Side-chain choices for a minibinder against a phage tail terminator

The binder covers a patch of beta sheet and its flanking loops on the tail terminator from Caudoviricetes. The strands offer a largely hydrophobic floor, while the loops mix prolines, nonpolar side chains and charges. Every structure and change in binding below comes from computation, with nothing measured.

Target sequence: MTLPDIELLIEQHLSDAVYTDTALPEPPWDDIYPMAVYNRLPAGGVDPDGLADRALVGFLIIGEDRHKAQEAAREVADLMLNDGFAYEIHHDGRDWLIENVEQVSGGANELDVNPDNRFVELSFWVTVSLRF

Starting 76-residue minibinder: PSFSEMLLMLVEKMREAGIEPTEEQEEIVEQMVEQGVIKEERTLRVLRYIVEEENPPEFLLILMLVYLIFRFRLMQ

Backbone model:
Amino acid sequence: MTLPDIELLIEQHLSDAVYTDTALPEPPWDDIYPMAVYNRLPAGGVDPDGLADRALVGFLIIGEDRHKAQEAAREVADLMLNDGFAYEIHHDGRDWLIENVEQVSGGANELDVNPDNRFVELSFWVTVSLRF
Amino acid sequence: PSFSEMLLMLVEKMREAGIEPTEEQEEIVEQMVEQGVIKEERTLRVLRYIVEEENPPEFLLILMLVYLIFRFRLMQ
């Protein structure tokens, strides 16, 4: 039995609205902005029974200017937190649910290295659990 | 070139362009150089592309450093 790939689910959910990938694309980026680059972080994990997977997911949102970066960040947060992402998944012959998505408040501003505020960091807890 | 070598080239190109990393950024760069932590091939190709450009745009230099630091902190 394999668990659903939370990073793939995120890409599928966001990619129609914003460029979404687990790594920066190769340049040039002029036609790509805004970009949402994200990774599953080492925190969380599969519960002891193997029936739920709780992932901390970090995003770096990159815009061509401050306004575009902020606008894209709001759109990503809206898509992650609203009803459109809370759905059932059929995976590996089983049914799973995106049970919960919580935004981490006060997401780490690691270095204040955000000239012109063209980068926005977001993070979310995403829980996927087996349906009975 | 290795990840650490390319990262040092990135910082050198930033300084040649008149962009000085912050003290905090320099500390993180030193840690990344010692640890050699980024192994993801597409990220390495992007880094290589930027450091091999003769005159990379200043924003690309800054973006690449910001992104590498973002990735590094996520691994901690």

The binder's fourth helix lies across target Val37, Leu60, Ile62 and Phe119. Its third helix meets the target loop around Pro27 and Trp29, and its second reaches target Val113. Each mutant is made from, and compared with, the best design so far, called the reference.

In p.Leu63Pro, the fourth helix loses a leucine that rests against target Trp29, Ile62 and Phe119. The mutation is predicted to boost affinity, and this mutant becomes the reference. Proline keeps target Trp29 and Phe119, while binder Ile50, Leu60 and Met64 gain contacts with the target's Leu24 to Trp29 loop. A more compact residue may let the helix settle closer, outweighing proline's usual cost to a helix.

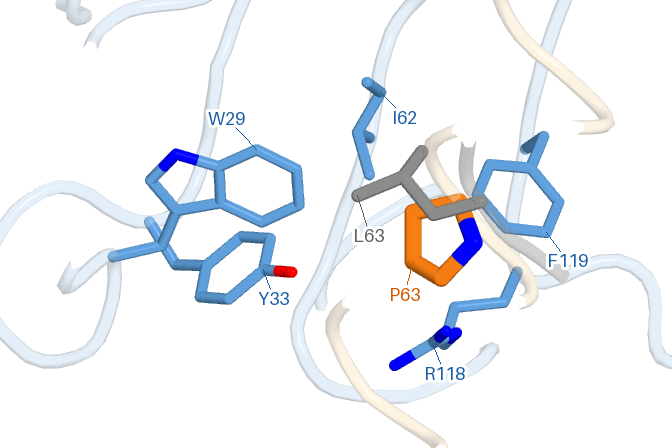
Binder p.Leu63Pro near target Trp29, Ile62 and Phe119, with the old side chain gray, the new one orange and target residues blue. Only one of the repeated predictions is pictured each time, with dashes for its possible hydrogen bonds; the text follows the consensus of the predictions, so the two can differ.

With p.Pro63Leu + p.Tyr67Pro, leucine returns beside target Trp29 and Phe119, and proline replaces a tyrosine covering target Leu24, Val37 and Leu60. Following these mutations, the binder is expected to bind far more weakly. It can no longer be placed reliably on the target. Losing the ring and disrupting the helix probably both hurt, though the reversion may contribute too.

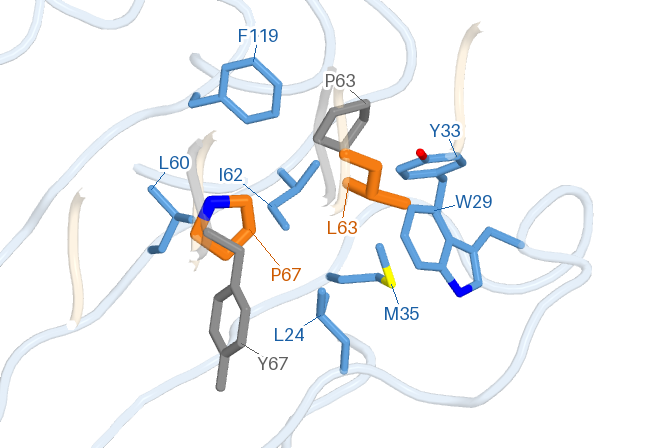
The p.Pro63Leu + p.Tyr67Pro mutant laid onto the reference pose, by target Leu24, Trp29, Leu60 and Phe119.

On the second helix, p.Gln25Glu alters a glutamine that touches target Val113 and hydrogen-bonds to its backbone. In the model, this mutant sticks worse than the reference. Glutamate keeps the touch but loses the hydrogen bond, plausibly because a carboxylate has no hydrogen to donate.

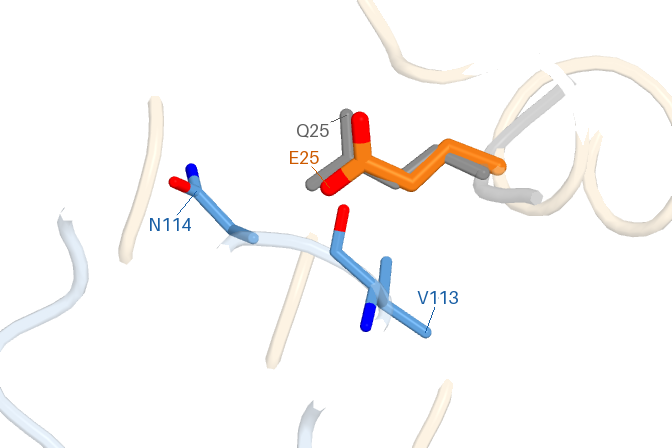
Binder p.Gln25Glu beside target Val113 and Asn114.

Back on the fourth helix, p.Phe70Trp enlarges a ring lying over target Gly58, Phe59, Leu60 and Glu121. This is expected to strengthen the complex greatly, and it is carried forward. Tryptophan retains those partners and adds target Val37 and Tyr38. Glycine leaves room on a sheet's surface, and the broader indole likely fills it better.

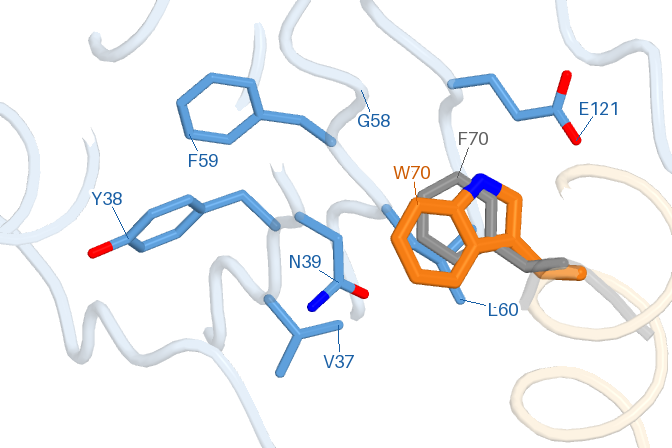
Binder p.Phe70Trp over target Val37, Tyr38, Gly58 and Leu60.

Next door, p.Ile69Trp replaces an isoleucine in contact with target Val113. The mutation severely compromises predicted affinity. The new ring meets target Leu111 instead. Although polar contacts appear elsewhere, binder Gln25 loses its hydrogen bond and binder Glu58 its salt bridge, suggesting that the bulk displaces the target loop.

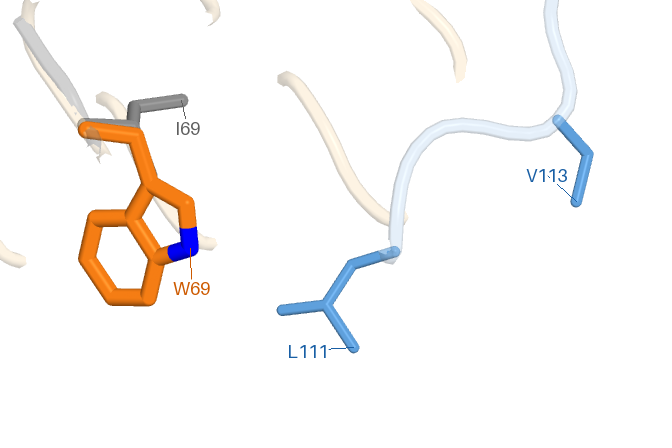
Binder p.Ile69Trp with target Leu111 and Val113.

The p.Arg71His mutation changes a fourth-helix arginine that only grazes target Asn39. Afterward, the binder is modelled to bind about as strongly as before, and the reference stands. Histidine also just brushes that asparagine, so the position seems peripheral.

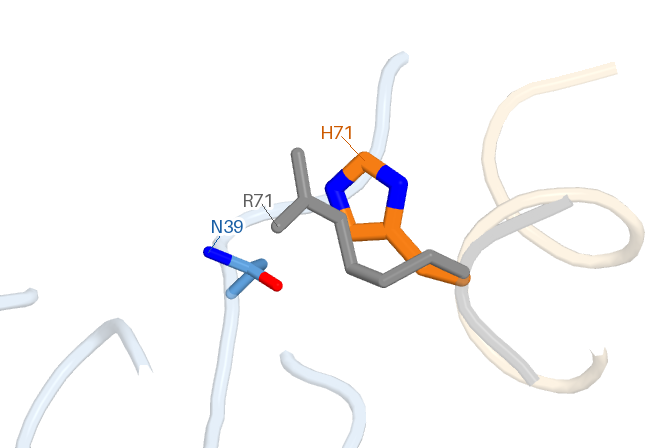
Binder p.Arg71His next to target Asn39.

In the third helix, p.Arg42Lys swaps an arginine that forms a salt bridge with target Asp21 and leans on target Ala23. The lysine mutant is predicted to stick about as well as the reference and is not kept. Both contacts survive, joined by a hydrogen bond to target Tyr19. Either positive side chain apparently serves.

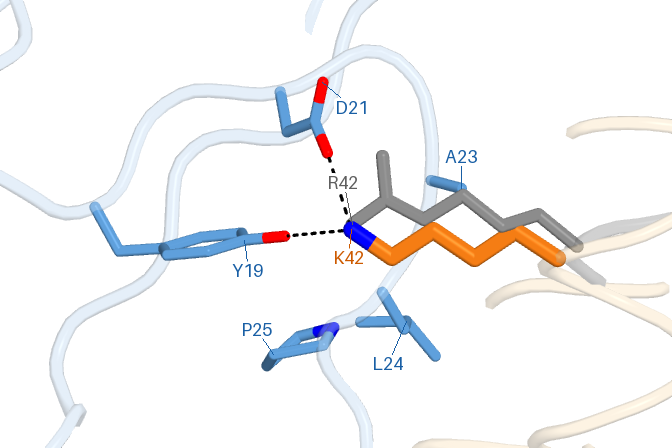
Binder p.Arg42Lys among target Tyr19, Asp21 and Ala23.

With p.Met64Leu, the residue exchanged is a fourth-helix methionine touching target Leu24. The change is expected to weaken the complex. Leucine touches the same residue, so the contacts do not explain the loss.

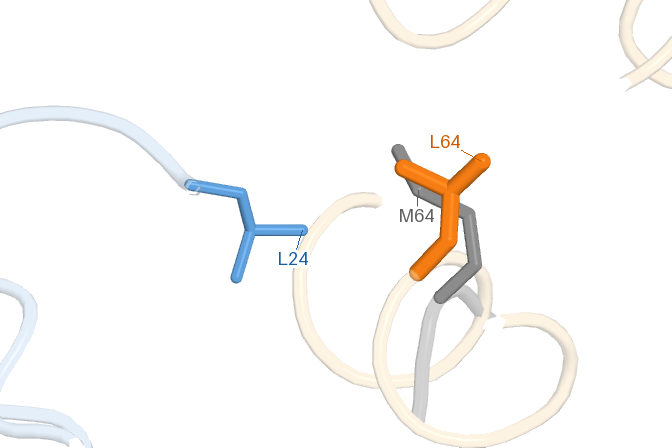
Binder p.Met64Leu against target Leu24.

The pair p.Ile50Trp + p.Leu74Phe enlarges a third-helix isoleucine on target Pro27 and Trp29 and a fourth-helix leucine on target Leu41. Together they sharply reduce computed affinity. Phenylalanine keeps target Leu41, but tryptophan holds only target Pro27, and binder Glu58 loses its salt bridge. Crowding is plausible, though neither mutation can be blamed alone.

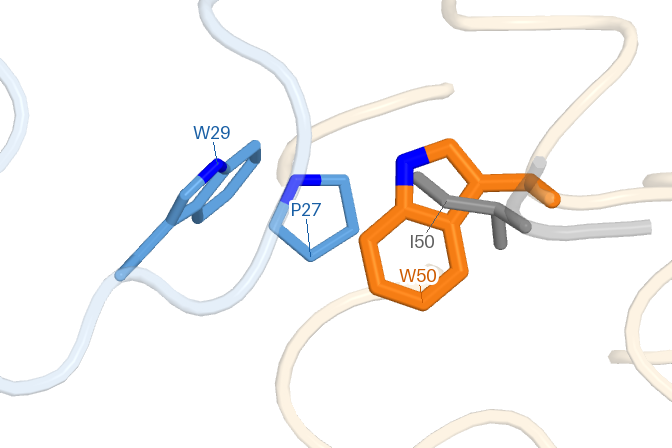
Binder p.Ile50Trp beside target Pro27 and Trp29.

In p.Ile28Leu + p.Arg42Gly, the old residues are a second-helix isoleucine skimming target Val113 and the arginine at target Asp21 and Ala23. Following these changes, predicted binding is weaker. Leucine remains marginal, and glycine makes no lasting contact. The missing salt bridge would fit the tolerance for lysine, but the two mutations are not tested separately.

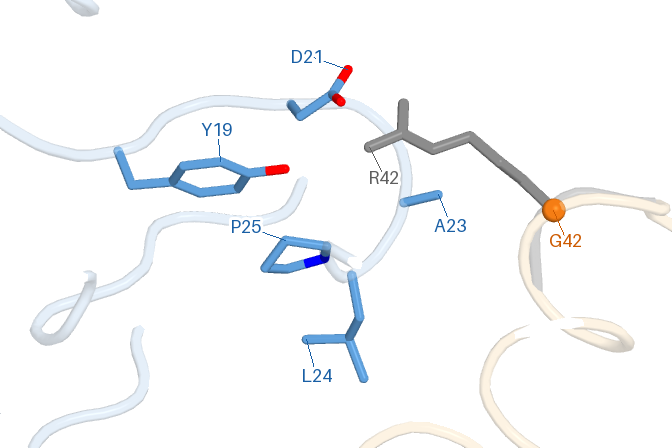
Binder p.Arg42Gly near target Asp21 and Ala23.

The p.Tyr67Trp mutation widens the ring that covers target Leu24, Val37 and Leu60. The binder bearing it is computed to stick far worse than the reference. Tryptophan keeps those contacts and adds target Ala23, yet the distant salt bridge from binder Glu58 disappears. The larger ring may tilt the helix, so an added contact need not mean a better fit.

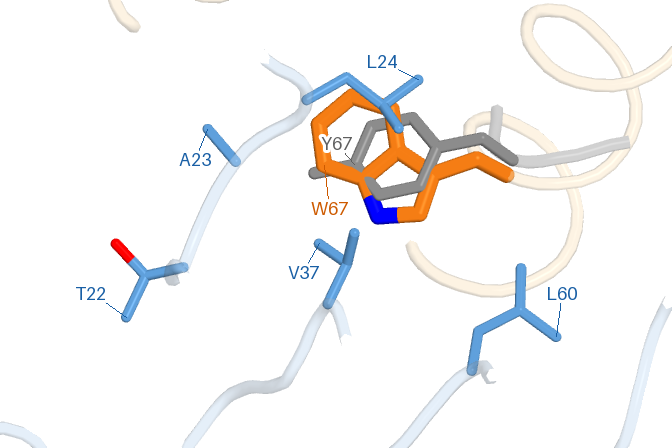
Binder p.Tyr67Trp with target Ala23, Leu24, Val37 and Leu60.

With p.Gln25Phe + p.Pro63Trp, aromatics replace the glutamine bonded to target Val113 and the proline against target Trp29 and Phe119. The pair is expected to weaken the complex greatly. Phenylalanine touches target Val113 without the hydrogen bond. Tryptophan adds target Tyr33 and Ile62, while binder Ile50 parts from target Trp29. Both the lost bond and overfilling could contribute.

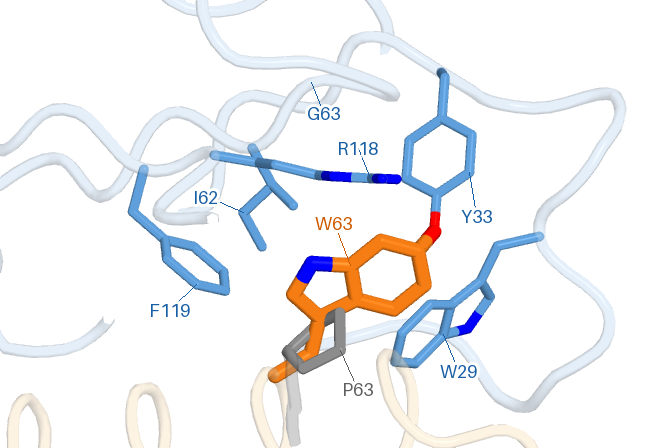
Binder p.Pro63Trp among target Trp29, Tyr33, Ile62 and Phe119.

Early in the fourth helix, p.Glu58Val removes a glutamate that pairs with target Arg118 but also lies near the like-charged target Asp116. The mutation compromises predicted affinity. Valine finds no stable partner, which suggests that the attraction is worth more than the repulsion costs.

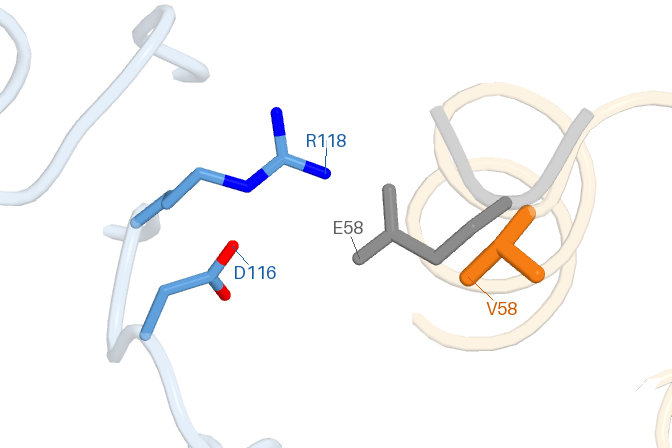
Binder p.Glu58Val near target Asp116 and Arg118.

In p.Arg71Phe, a ring replaces the arginine at the fringe of target Asn39. Following the swap, the binder is predicted to bind about as strongly as before, so arginine stays. Phenylalanine sits more fully against the asparagine, but packing on this polar edge seems to offer little.

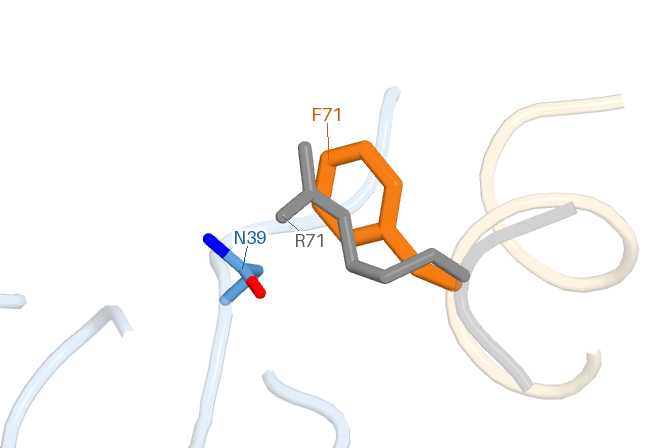
Binder p.Arg71Phe beside target Asn39.

The p.Trp70Val mutation removes the indole spanning target Val37, Tyr38, Gly58, Phe59, Leu60 and Glu121. In the model, this mutant sticks far worse than the reference. Valine reaches only target Leu60 and Glu121, presumably leaving the space above the glycine empty.

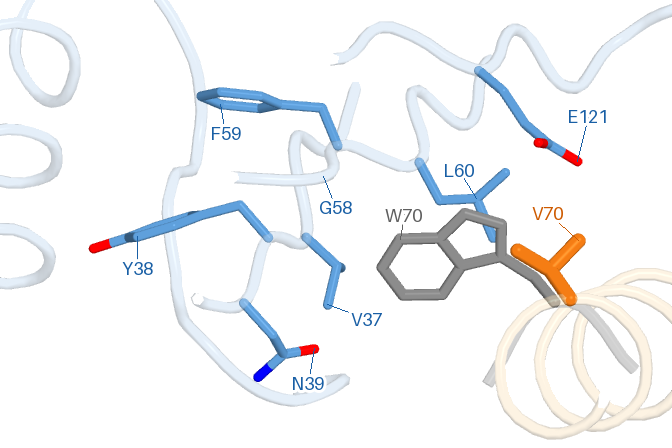
Binder p.Trp70Val over target Val37, Gly58, Leu60 and Glu121.

The combination p.Leu60Tyr + p.Pro63Val changes a fourth-helix leucine on target Pro27 and Trp29, along with the proline on target Trp29 and Phe119. It is expected to strengthen the complex greatly, and both mutations enter the reference. Tyrosine keeps leucine's partners, adds target Pro28, and hydrogen-bonds to target Asp30 and the backbone of target Trp29. Valine adds target Leu24 and Ile62. A ring with a polar tip may suit this proline-rich, acidic loop while valine fills the adjacent hollow, but their shares cannot be separated.

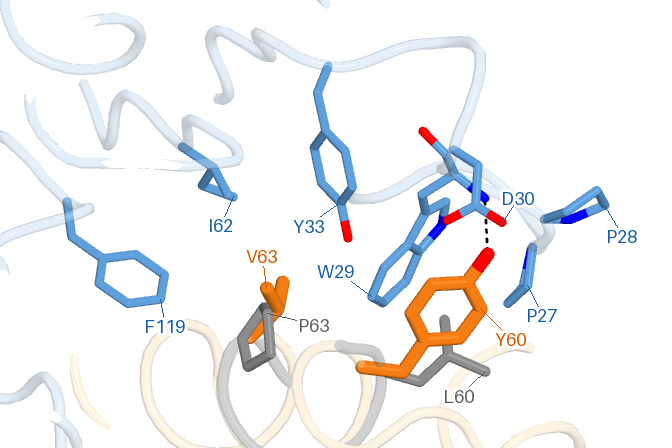
Binder p.Leu60Tyr + p.Pro63Val with target Pro27, Pro28, Trp29, Asp30, Ile62 and Phe119.

With p.Phe59Glu, a charge replaces a fourth-helix ring touching target Tyr33, Gly63, Arg118 and Phe119. The mutation roughly spares predicted affinity and is not carried forward. Glutamate lies against target Trp29 and Tyr33 and hydrogen-bonds to the latter, perhaps offsetting the lost packing and a lost salt bridge between binder Arg45 and target Glu26.

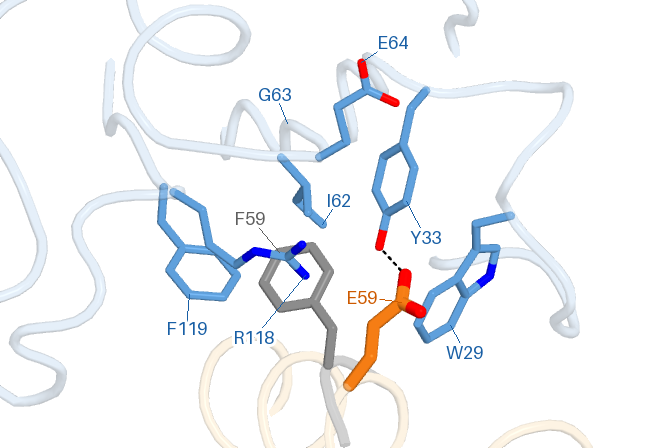
Binder p.Phe59Glu among target Trp29, Tyr33, Arg118 and Phe119.

Applied to the current reference, p.Trp70Val again takes away the ring covering the strands around target Gly58. The binder is then expected to bind more weakly. Valine touches only target Leu60, and the residues now at binder positions 60 and 63 apparently do not make the indole dispensable.

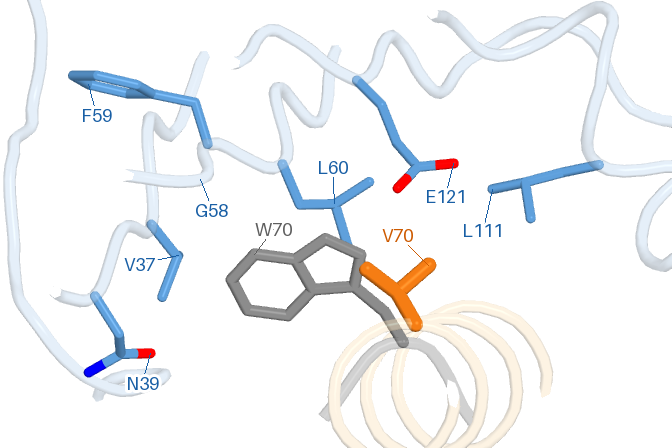
Binder p.Trp70Val near target Gly58, Leu60, Leu111 and Glu121.

The p.Val63Ala mutation trims the valine nestled among target Leu24, Trp29, Ile62 and Phe119. The alanine mutant is predicted to stick worse than the reference. It loses target Leu24 and Ile62, so a side chain here can probably be too small as well as too large.

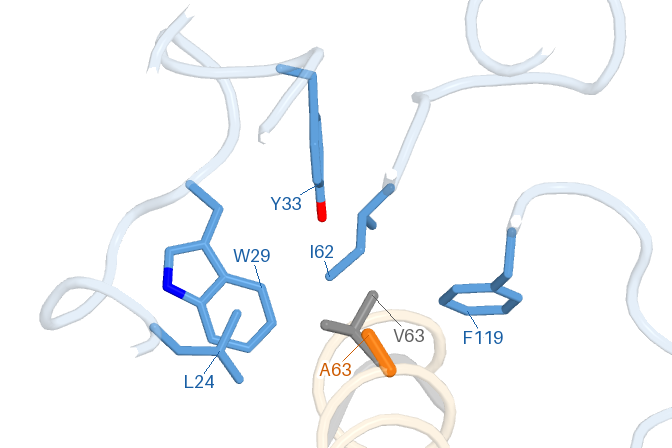
Binder p.Val63Ala among target Leu24, Trp29, Ile62 and Phe119.

The best design overall is the start with p.Leu60Tyr + p.Leu63Val + p.Phe70Trp. Its predicted binding is far better than the start's, and its interface is modelled with confidence.

Its sequence: PSFSEMLLMLVEKMREAGIEPTEEQEEIVEQMVEQGVIKEERTLRVLRYIVEEENPPEFYLIVMLVYLIWRFRLMQ

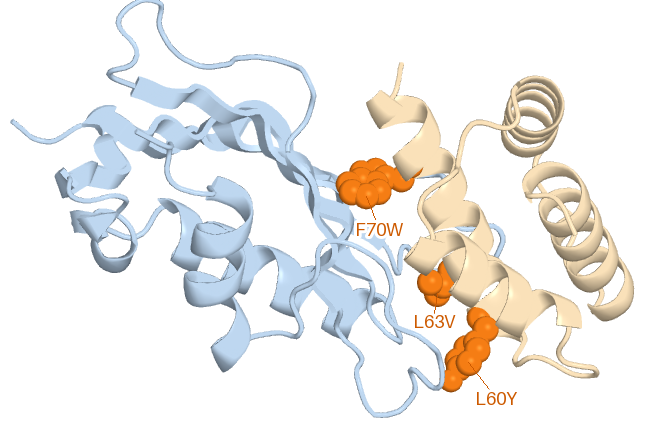
The whole final complex, with the target pale blue, the binder pale orange and side chains that differ from the start as orange spheres.

For this target, the predictions favor a fourth helix whose side chains are sized to the sheet. That means binder Trp70 over target Gly58, tyrosine rather than tryptophan at binder position 67, and methionine rather than leucine at 64. Binder position 63 does best with a compact nonpolar residue larger than alanine, and the top design pairs valine there with binder Tyr60 on the target's Trp29 loop.

Around that core, the predictions favor a hydrogen-bonding glutamine at binder position 25, glutamate at 58 and probably a positive charge at 42, while binder positions 59 and 71 tolerate the replacements tried. They argue against shrinking binder Trp70 or putting tryptophan at 69. Less certainly, because the evidence comes from paired mutations, they also disfavor proline at binder position 67 and bulky aromatics at 25, 50, 63 and 74.